# Refining a nanobody against a DUF503 protein

The target was a DUF503 domain-containing protein from a Clostridiales bacterium.

Target sequence: MMHLLVVTASLRAPWCTSLKDKRSVVKPLVQKIRQQFNVSANESGHQDSHTMMEITIAGLSFDTASGDSLNEALYGFIQRNTQAEIIAWDAEYR

Starting nanobody, numbered sequentially along the chain: QVQLVESGGGLVQPGGSLRLSCAASRSTADIKRMGWYRQAPGKERESVASHREGDSPYYADSVKGRFTISRDNAKNTVYLQMNSLKPEDTAVYYCTTQDLDTDDASWGQGTQVTVSS

All structures and binding effects here are computed estimates that only experiments could confirm.

## 1. Position 58

Swapping tyrosine 58 to isoleucine in the binder's CDR2 was predicted to diminish binding sharply. Tyr58 had rested against Pro14 and Trp15 in a target loop, whereas the variant could not be placed reliably. Isoleucine is hydrophobic but short and branched, and probably could not replace a flat ring against proline and tryptophan.

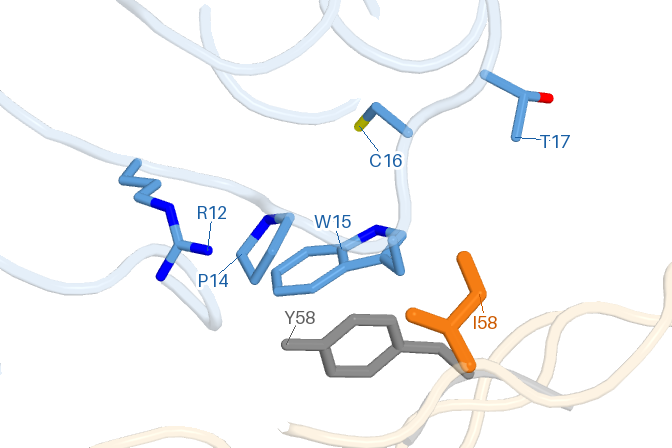
Tyrosine 58 to isoleucine, overlaid on the earlier pose near target Pro14 and Trp15, with the old side chain gray, the new one orange and target residues blue. Each close-up shows one of several predicted models, with close polar atoms joined by dashes; the text counts only contacts that most of the models share.

## 2. Positions 98 and 105

Two CDR3 swaps, glutamine 98 to lysine and alanine 105 to valine, together came out far behind the starting design in the prediction. Gln98 had only grazed the target's Ser24 and Gln83, while Ala105 lay against its Thr82. No dependable pose emerged, so either the added charge or the added bulk could have been responsible.

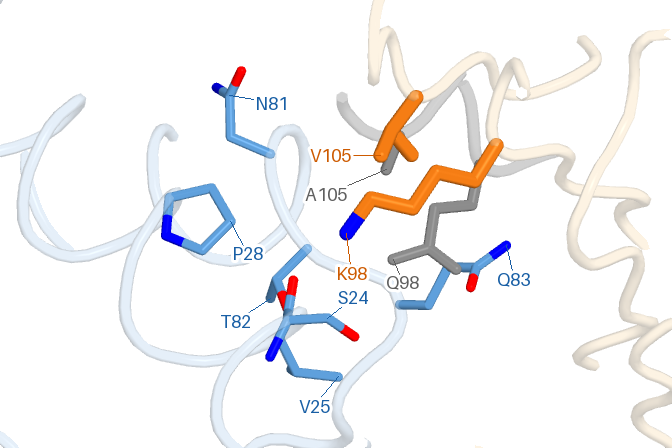
Glutamine 98 to lysine and alanine 105 to valine, overlaid on the earlier pose near target Ser24, Thr82 and Gln83.

## 3. Positions 58 and 96

Changing tyrosine 58 to arginine in CDR2 and threonine 96 to arginine in CDR3 was expected to reduce affinity greatly. The variant, whose placement was uncertain, gave up both the ring against target Pro14 and Trp15 and the small threonine that touched and hydrogen-bonded to target Gln83. Long, charged side chains may have suited neither site, though their effects could not be separated.

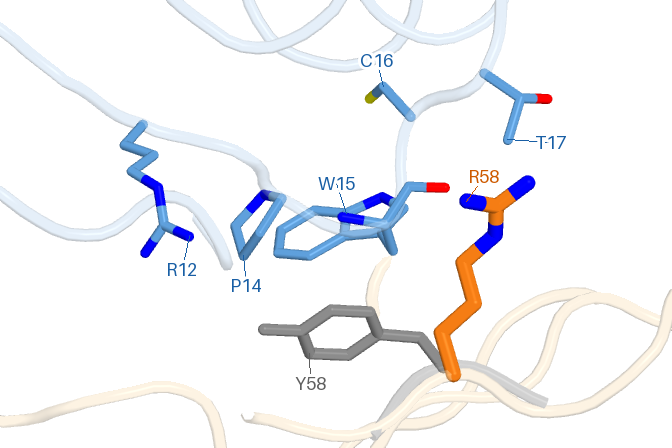
Tyrosine 58 to arginine, overlaid on the earlier pose beside target Pro14 and Trp15.

## 4. Position 103

The CDR3 swap of aspartate 103 to tyrosine was expected to hurt. Asp103 had sat against Pro28 on a target helix, and the variant yielded no trustworthy pose. Aromatic rings often pair well with proline, but this spot may have lacked room for one.

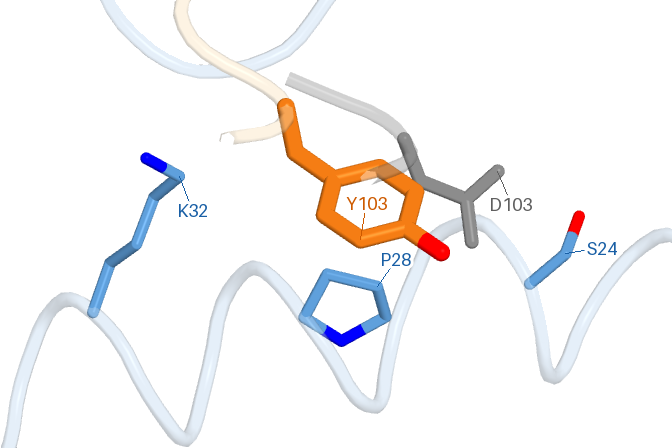
Aspartate 103 to tyrosine, with target Ser24, Pro28 and Lys32.

## 5. Positions 33 and 96

With arginine 33 to valine in CDR1 and threonine 96 to asparagine in CDR3, the prediction put the variant far behind. Arg33 had leaned on target Trp15 and hydrogen-bonded through its backbone to target Gln83, the residue that Thr96 also held. Valine lacks arginine's reach, and asparagine positions its polar atoms differently from threonine. Either might explain why no convincing complex formed.

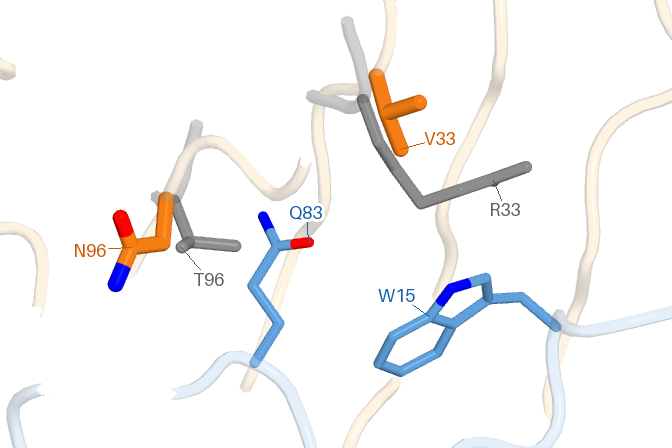
Arginine 33 to valine and threonine 96 to asparagine, overlaid on the earlier pose with target Trp15 and Gln83.

## 6. Position 58

Swapping tyrosine 58 to tryptophan was expected to enhance affinity. Trp58 kept the contacts with target Pro14 and Trp15 and added a hydrogen bond to the Pro14 backbone. Elsewhere, the binder's Tyr37, Gln98 and Trp107 gained hydrogen bonds to the target's Trp15, Ser24 and Thr82 backbone, respectively.

Tryptophan offers a broad face and a ring NH that can donate a hydrogen bond. Set beside the isoleucine and arginine variants, this suggested that the loop favored an aromatic partner. The Trp58 variant became the best design so far.

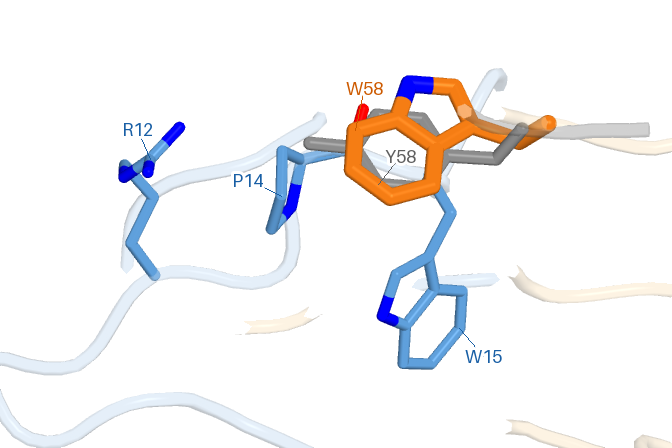
Tyrosine 58 to tryptophan, with target Arg12, Pro14 and Trp15.

## 7. Positions 102 and 103

Combining threonine 102 to serine with aspartate 103 to arginine in CDR3 was predicted to diminish binding severely relative to the Trp58 design. Thr102 had merely brushed target Pro28, while Asp103 lay against target Ser24 and Pro28. The variant had no reliable pose. Arginine's size, or its positive charge near the target's Lys32, was a plausible cause, though the serine could not be ruled out.

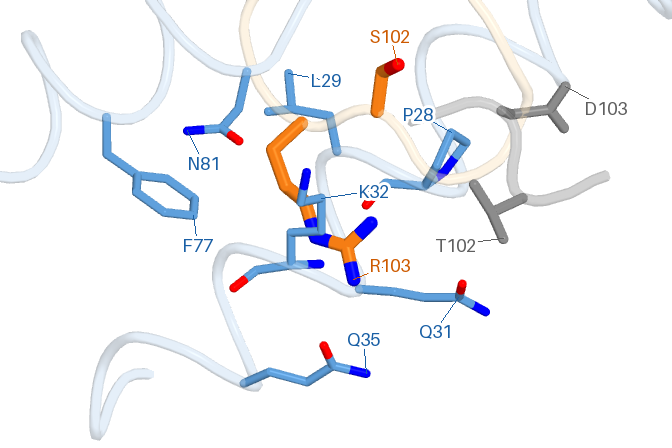
Threonine 102 to serine and aspartate 103 to arginine, overlaid on the earlier pose near target Pro28 and Lys32.

## 8. Position 32

Changing the binder's lysine 32 to tyrosine in CDR1 came out far behind in the prediction. The lysine had made only glancing contact with target Ser24, yet the tyrosine variant could not be positioned with confidence. So light a contact did not explain so large an effect.

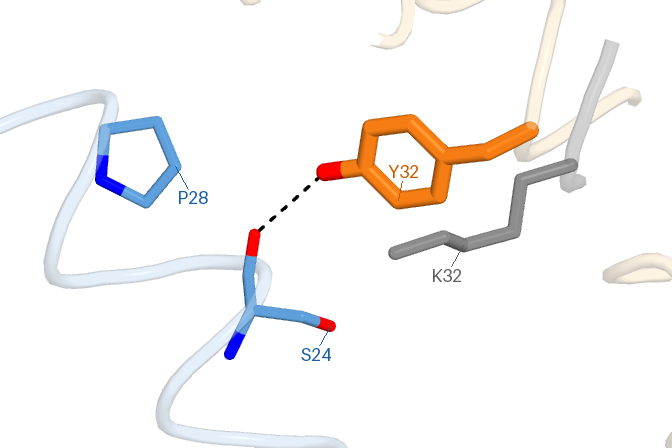
Binder lysine 32 to tyrosine, with target Ser24 and Pro28.

## 9. Positions 103 and 105

Together, aspartate 103 to glycine and alanine 105 to valine were predicted to boost binding. Where Asp103 had pressed on target Ser24 and Pro28, Gly103 only skimmed target Pro28 and Lys32. Val105 kept alanine's contact with target Thr82 and also reached Asn81. The binder lost the hydrogen bonds from Gln98 to Ser24 and from Trp107 to Thr82, along with Asp104's packing against target Lys32.

Glycine may have eased the fit of CDR3 against the helix while valine filled more space, but neither was tested alone. Valine's presence here also made Lys98 the likelier culprit in variant 2. Both swaps joined Trp58 in the best design so far.

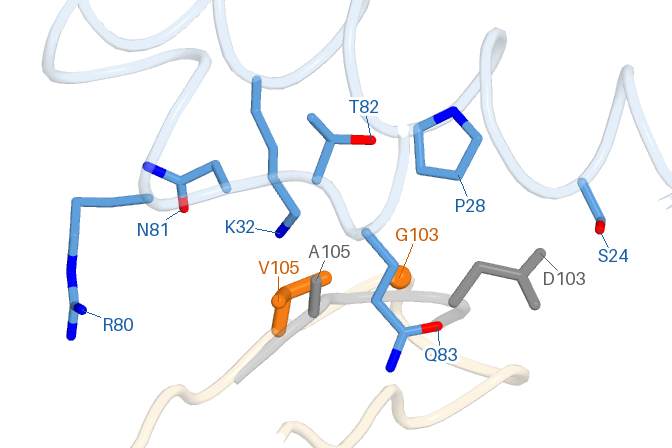
Aspartate 103 to glycine and alanine 105 to valine, with target Ser24, Pro28, Asn81 and Thr82.

## 10. Positions 33 and 103

The pairing of arginine 33 to glycine with glycine 103 to phenylalanine was expected to reduce affinity. Arg33's contact with target Trp15 disappeared, leaving Gly33 with a faint touch on target Gln83. Phe103 did settle against target Pro28, more fully than glycine had. Losing the arginine may have outweighed that contact, or the ring may itself have been unfavorable, as tyrosine was at this position.

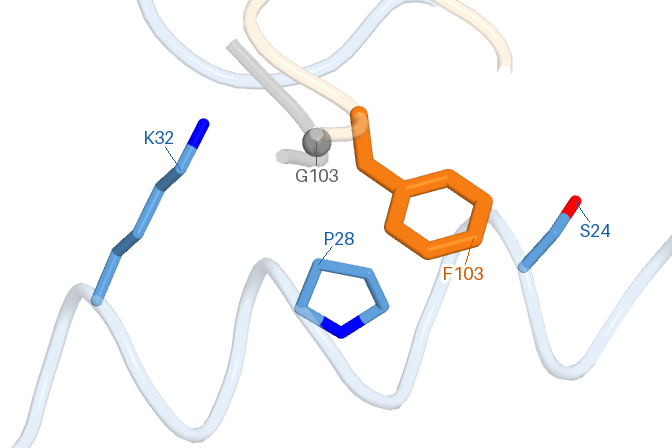
Glycine 103 to phenylalanine, with target Ser24, Pro28 and Lys32.

## 11. Positions 28 and 32

Two swaps in the binder's CDR1, threonine 28 to leucine and lysine 32 to tyrosine, came out ahead in the prediction. Position 28 made no lasting contact with the target before or after. The lysine had none in this design either, but Tyr32 laid its ring against target Ser24.

The same tyrosine had fared very poorly in variant 8, so its effect apparently depended on its surroundings. Leu28 may have influenced the loop's shape, or the intervening CDR3 swaps may have made room. Leu28 and Tyr32 were both carried into the best design so far.

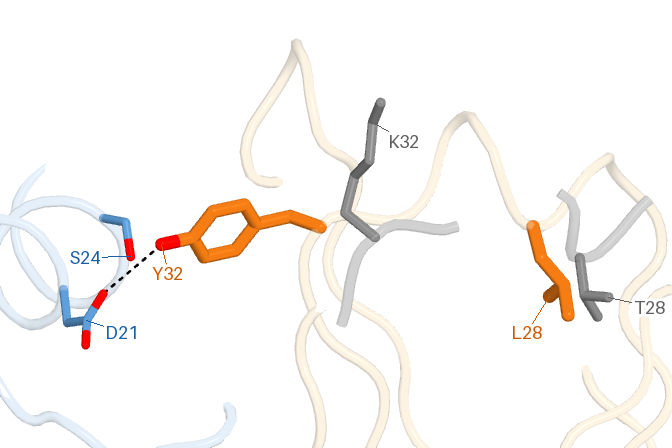
Binder threonine 28 to leucine and lysine 32 to tyrosine, with target Asp21 and Ser24.

## 12. Positions 52 and 55

In CDR2, arginine 52 to serine plus aspartate 55 to glycine left predicted affinity about the same, and neither was kept. Arg52 had formed a salt bridge with target Asp21 in the starting design but by now had no stable partner, which probably made it dispensable. Ser52 grazed target Trp15, position 55 stayed clear of the target, and the binder's Ser50 lost its contact with Trp15.

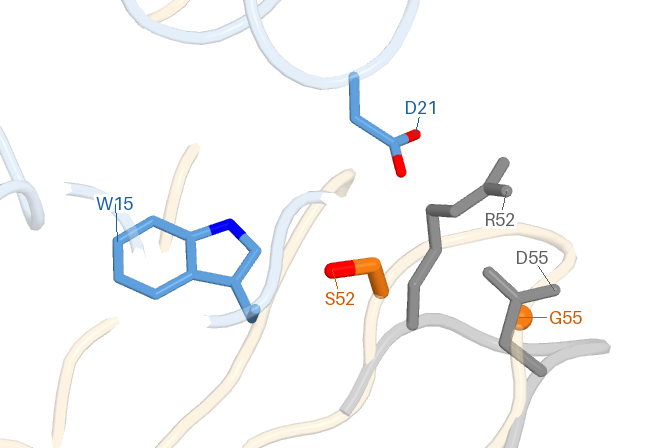
Arginine 52 to serine and aspartate 55 to glycine, with target Trp15 and Asp21.

## 13. Position 53

Swapping glutamate 53 to serine in CDR2 was expected neither to help nor to hurt. Neither side chain engaged the target consistently, so the negative charge seemed to matter little. The best design so far kept Glu53.

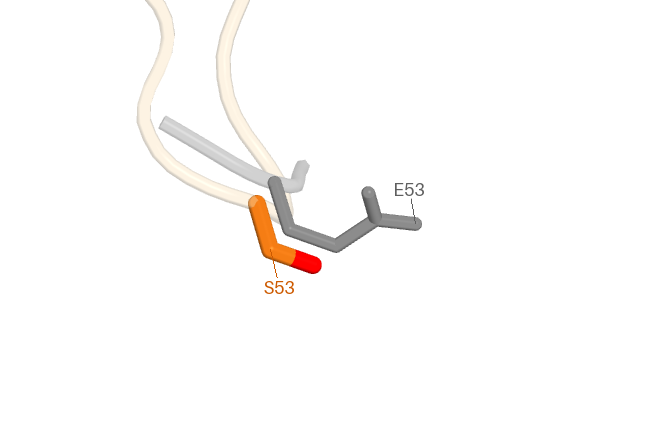
Glutamate 53 to serine, with no target residue close enough to draw.

## 14. Position 57

The CDR2 swap of proline 57 to leucine came out level in the prediction and was not adopted. Neither residue held on to the target, but other contacts shifted. The binder's Arg33 gained packing and a hydrogen bond with target Gln83, and Arg52 bonded to the target's Trp15 backbone, while Tyr37 and Ser50 stopped resting on Trp15. These gains and losses may have offset each other.

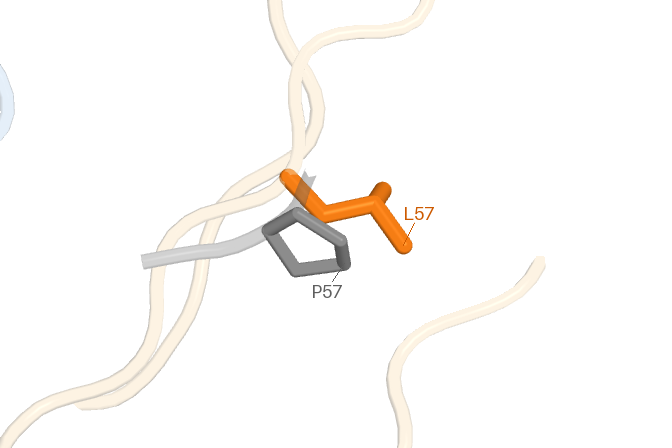
Proline 57 to leucine, with no target residue near enough to show.

## 15. Position 102

Changing threonine 102 to tryptophan in CDR3 made little difference to predicted binding, so threonine stayed. Thr102 had lightly touched target Pro28 and Lys32, and Trp102 hydrogen-bonded to that lysine through its backbone. Such a bond needs no particular side chain, and the large ring apparently found nothing useful to cover.

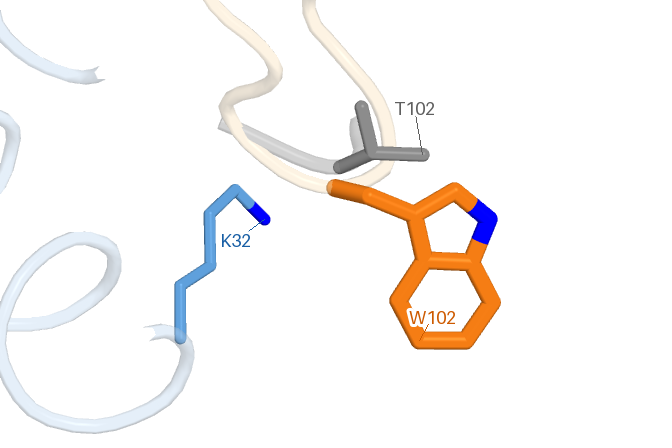
Threonine 102 to tryptophan, with target Lys32.

## 16. Positions 50 and 105

Making serine 50 to tyrosine in CDR2 alongside valine 105 to isoleucine in CDR3 was expected to hurt. Tyr50 kept serine's contact with target Trp15 and extended to Gln83, while Ile105 touched the same target residues as valine: Asn81, Thr82 and Gln83. The binder's Arg33 and Arg45 gained hydrogen bonds to target Ser24 and the Ala84 backbone, respectively, and Trp107 met Gln83.

However, Arg33 and Tyr37 lost their backbone-mediated hydrogen bonds with Gln83, and Tyr37 no longer lay against Trp15. Extra bulk from either swap may have disturbed this arrangement, and the new contacts did not appear to compensate.

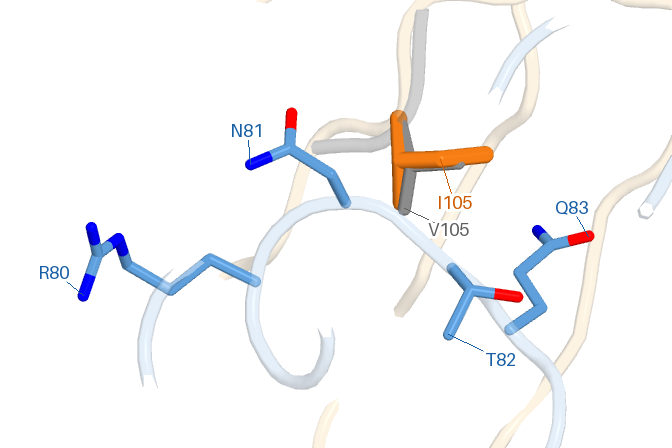
Valine 105 to isoleucine, with target Arg80, Asn81, Thr82 and Gln83.

## 17. Positions 54 and 55

Glycine 54 to aspartate and aspartate 55 to glycine, which shifted a charge along CDR2, left expected affinity essentially unchanged and were not retained. Neither position had a persistent target contact in either design. The binder's Arg33 gained a hydrogen bond to target Gln83, and Arg52 bonded to the Trp15 backbone and touched Thr17, while Ser50 came off Trp15. Again, rearranged contacts brought no clear predicted benefit.

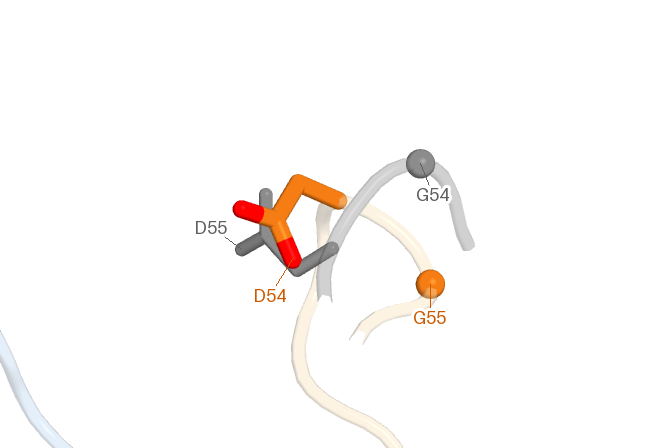
Glycine 54 to aspartate and aspartate 55 to glycine, with no target residue close enough to include.

## 18. Position 102

On its own, threonine 102 to serine came out about even in the prediction and was not kept. In place of threonine's light touch on target Pro28 and Lys32, Ser102 made a backbone hydrogen bond to that lysine, and the binder's Tyr32 gained a hydrogen bond to target Ser24. This tolerance pointed toward Arg103 as the problem in variant 7, although the surrounding design had since changed.

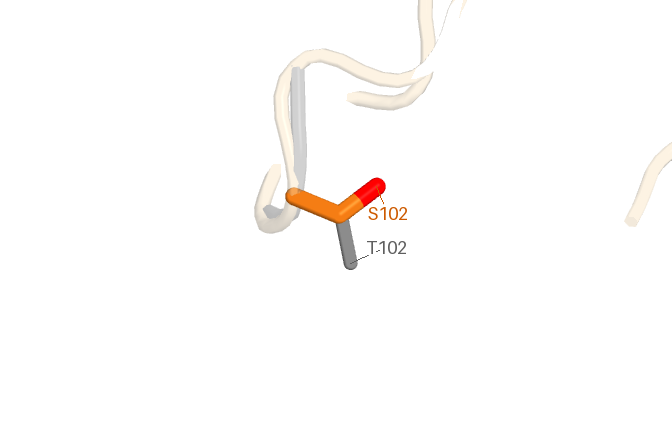
Threonine 102 to serine, with no target residue within drawing range.

## The resulting design and what the predictions favored

Variant 11 was the best overall, carrying Leu28, Tyr32, Trp58, Gly103 and Val105. It came out far ahead of the starting nanobody in the prediction, with a confidently modelled interface.

Final sequence: QVQLVESGGGLVQPGGSLRLSCAASRSLADIYRMGWYRQAPGKERESVASHREGDSPWYADSVKGRFTISRDNAKNTVYLQMNSLKPEDTAVYYCTTQDLDTGDVSWGQGTQVTVSS

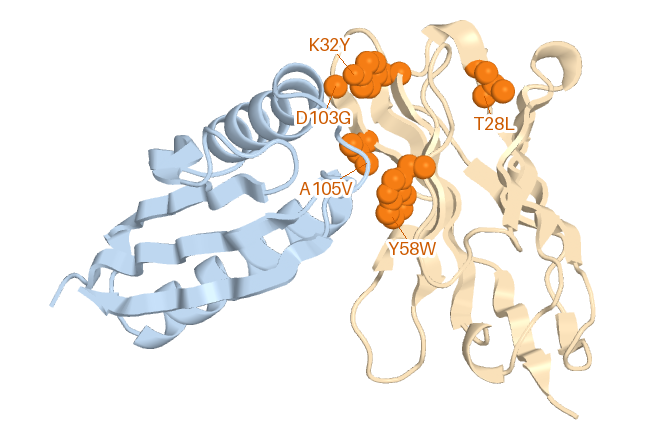
The final complex, with the target pale blue, the binder pale orange and side chains that differ from the start as orange spheres.

The predictions favored a binder that enclosed the target's Trp15 and Gln83. A broad aromatic at binder position 58, with tryptophan the best tried, covered Pro14 and Trp15, while the long Arg33, aromatic Tyr37 and small Ser50 also lay against Trp15. Gln83 was held by hydrogen bonds from the Arg33 backbone, Tyr37 and the compact, polar Thr96. Medium-sized, hydrophobic Val105 covered target Asn81 through Gln83.

Framework residues extended the modelled interface, although they were never varied. The binder's Glu44 hydrogen-bonded to target Tyr75, Arg45 to the Gln79 backbone, Ser47 to Glu85 and Trp107 to the Arg80 backbone. Along the target helix bearing Ser24 and Lys32, the binder's Tyr32 and polar Gln98 met the serine, and acidic Asp104 formed a salt bridge with the lysine. Glycine at 103 accompanied the best results, and Tyr32 was favored only alongside Leu28, Gly103 and Val105.

The predictions argued against removing the ring at binder position 58 or putting a large side chain at 103. Shortening Arg33, replacing Thr96, placing lysine at 98 and enlarging 50 and 105 together also looked unfavorable, though that evidence came from paired swaps. The changes tried at 52 to 55, 57 and 102 were tolerated but offered no predicted gain.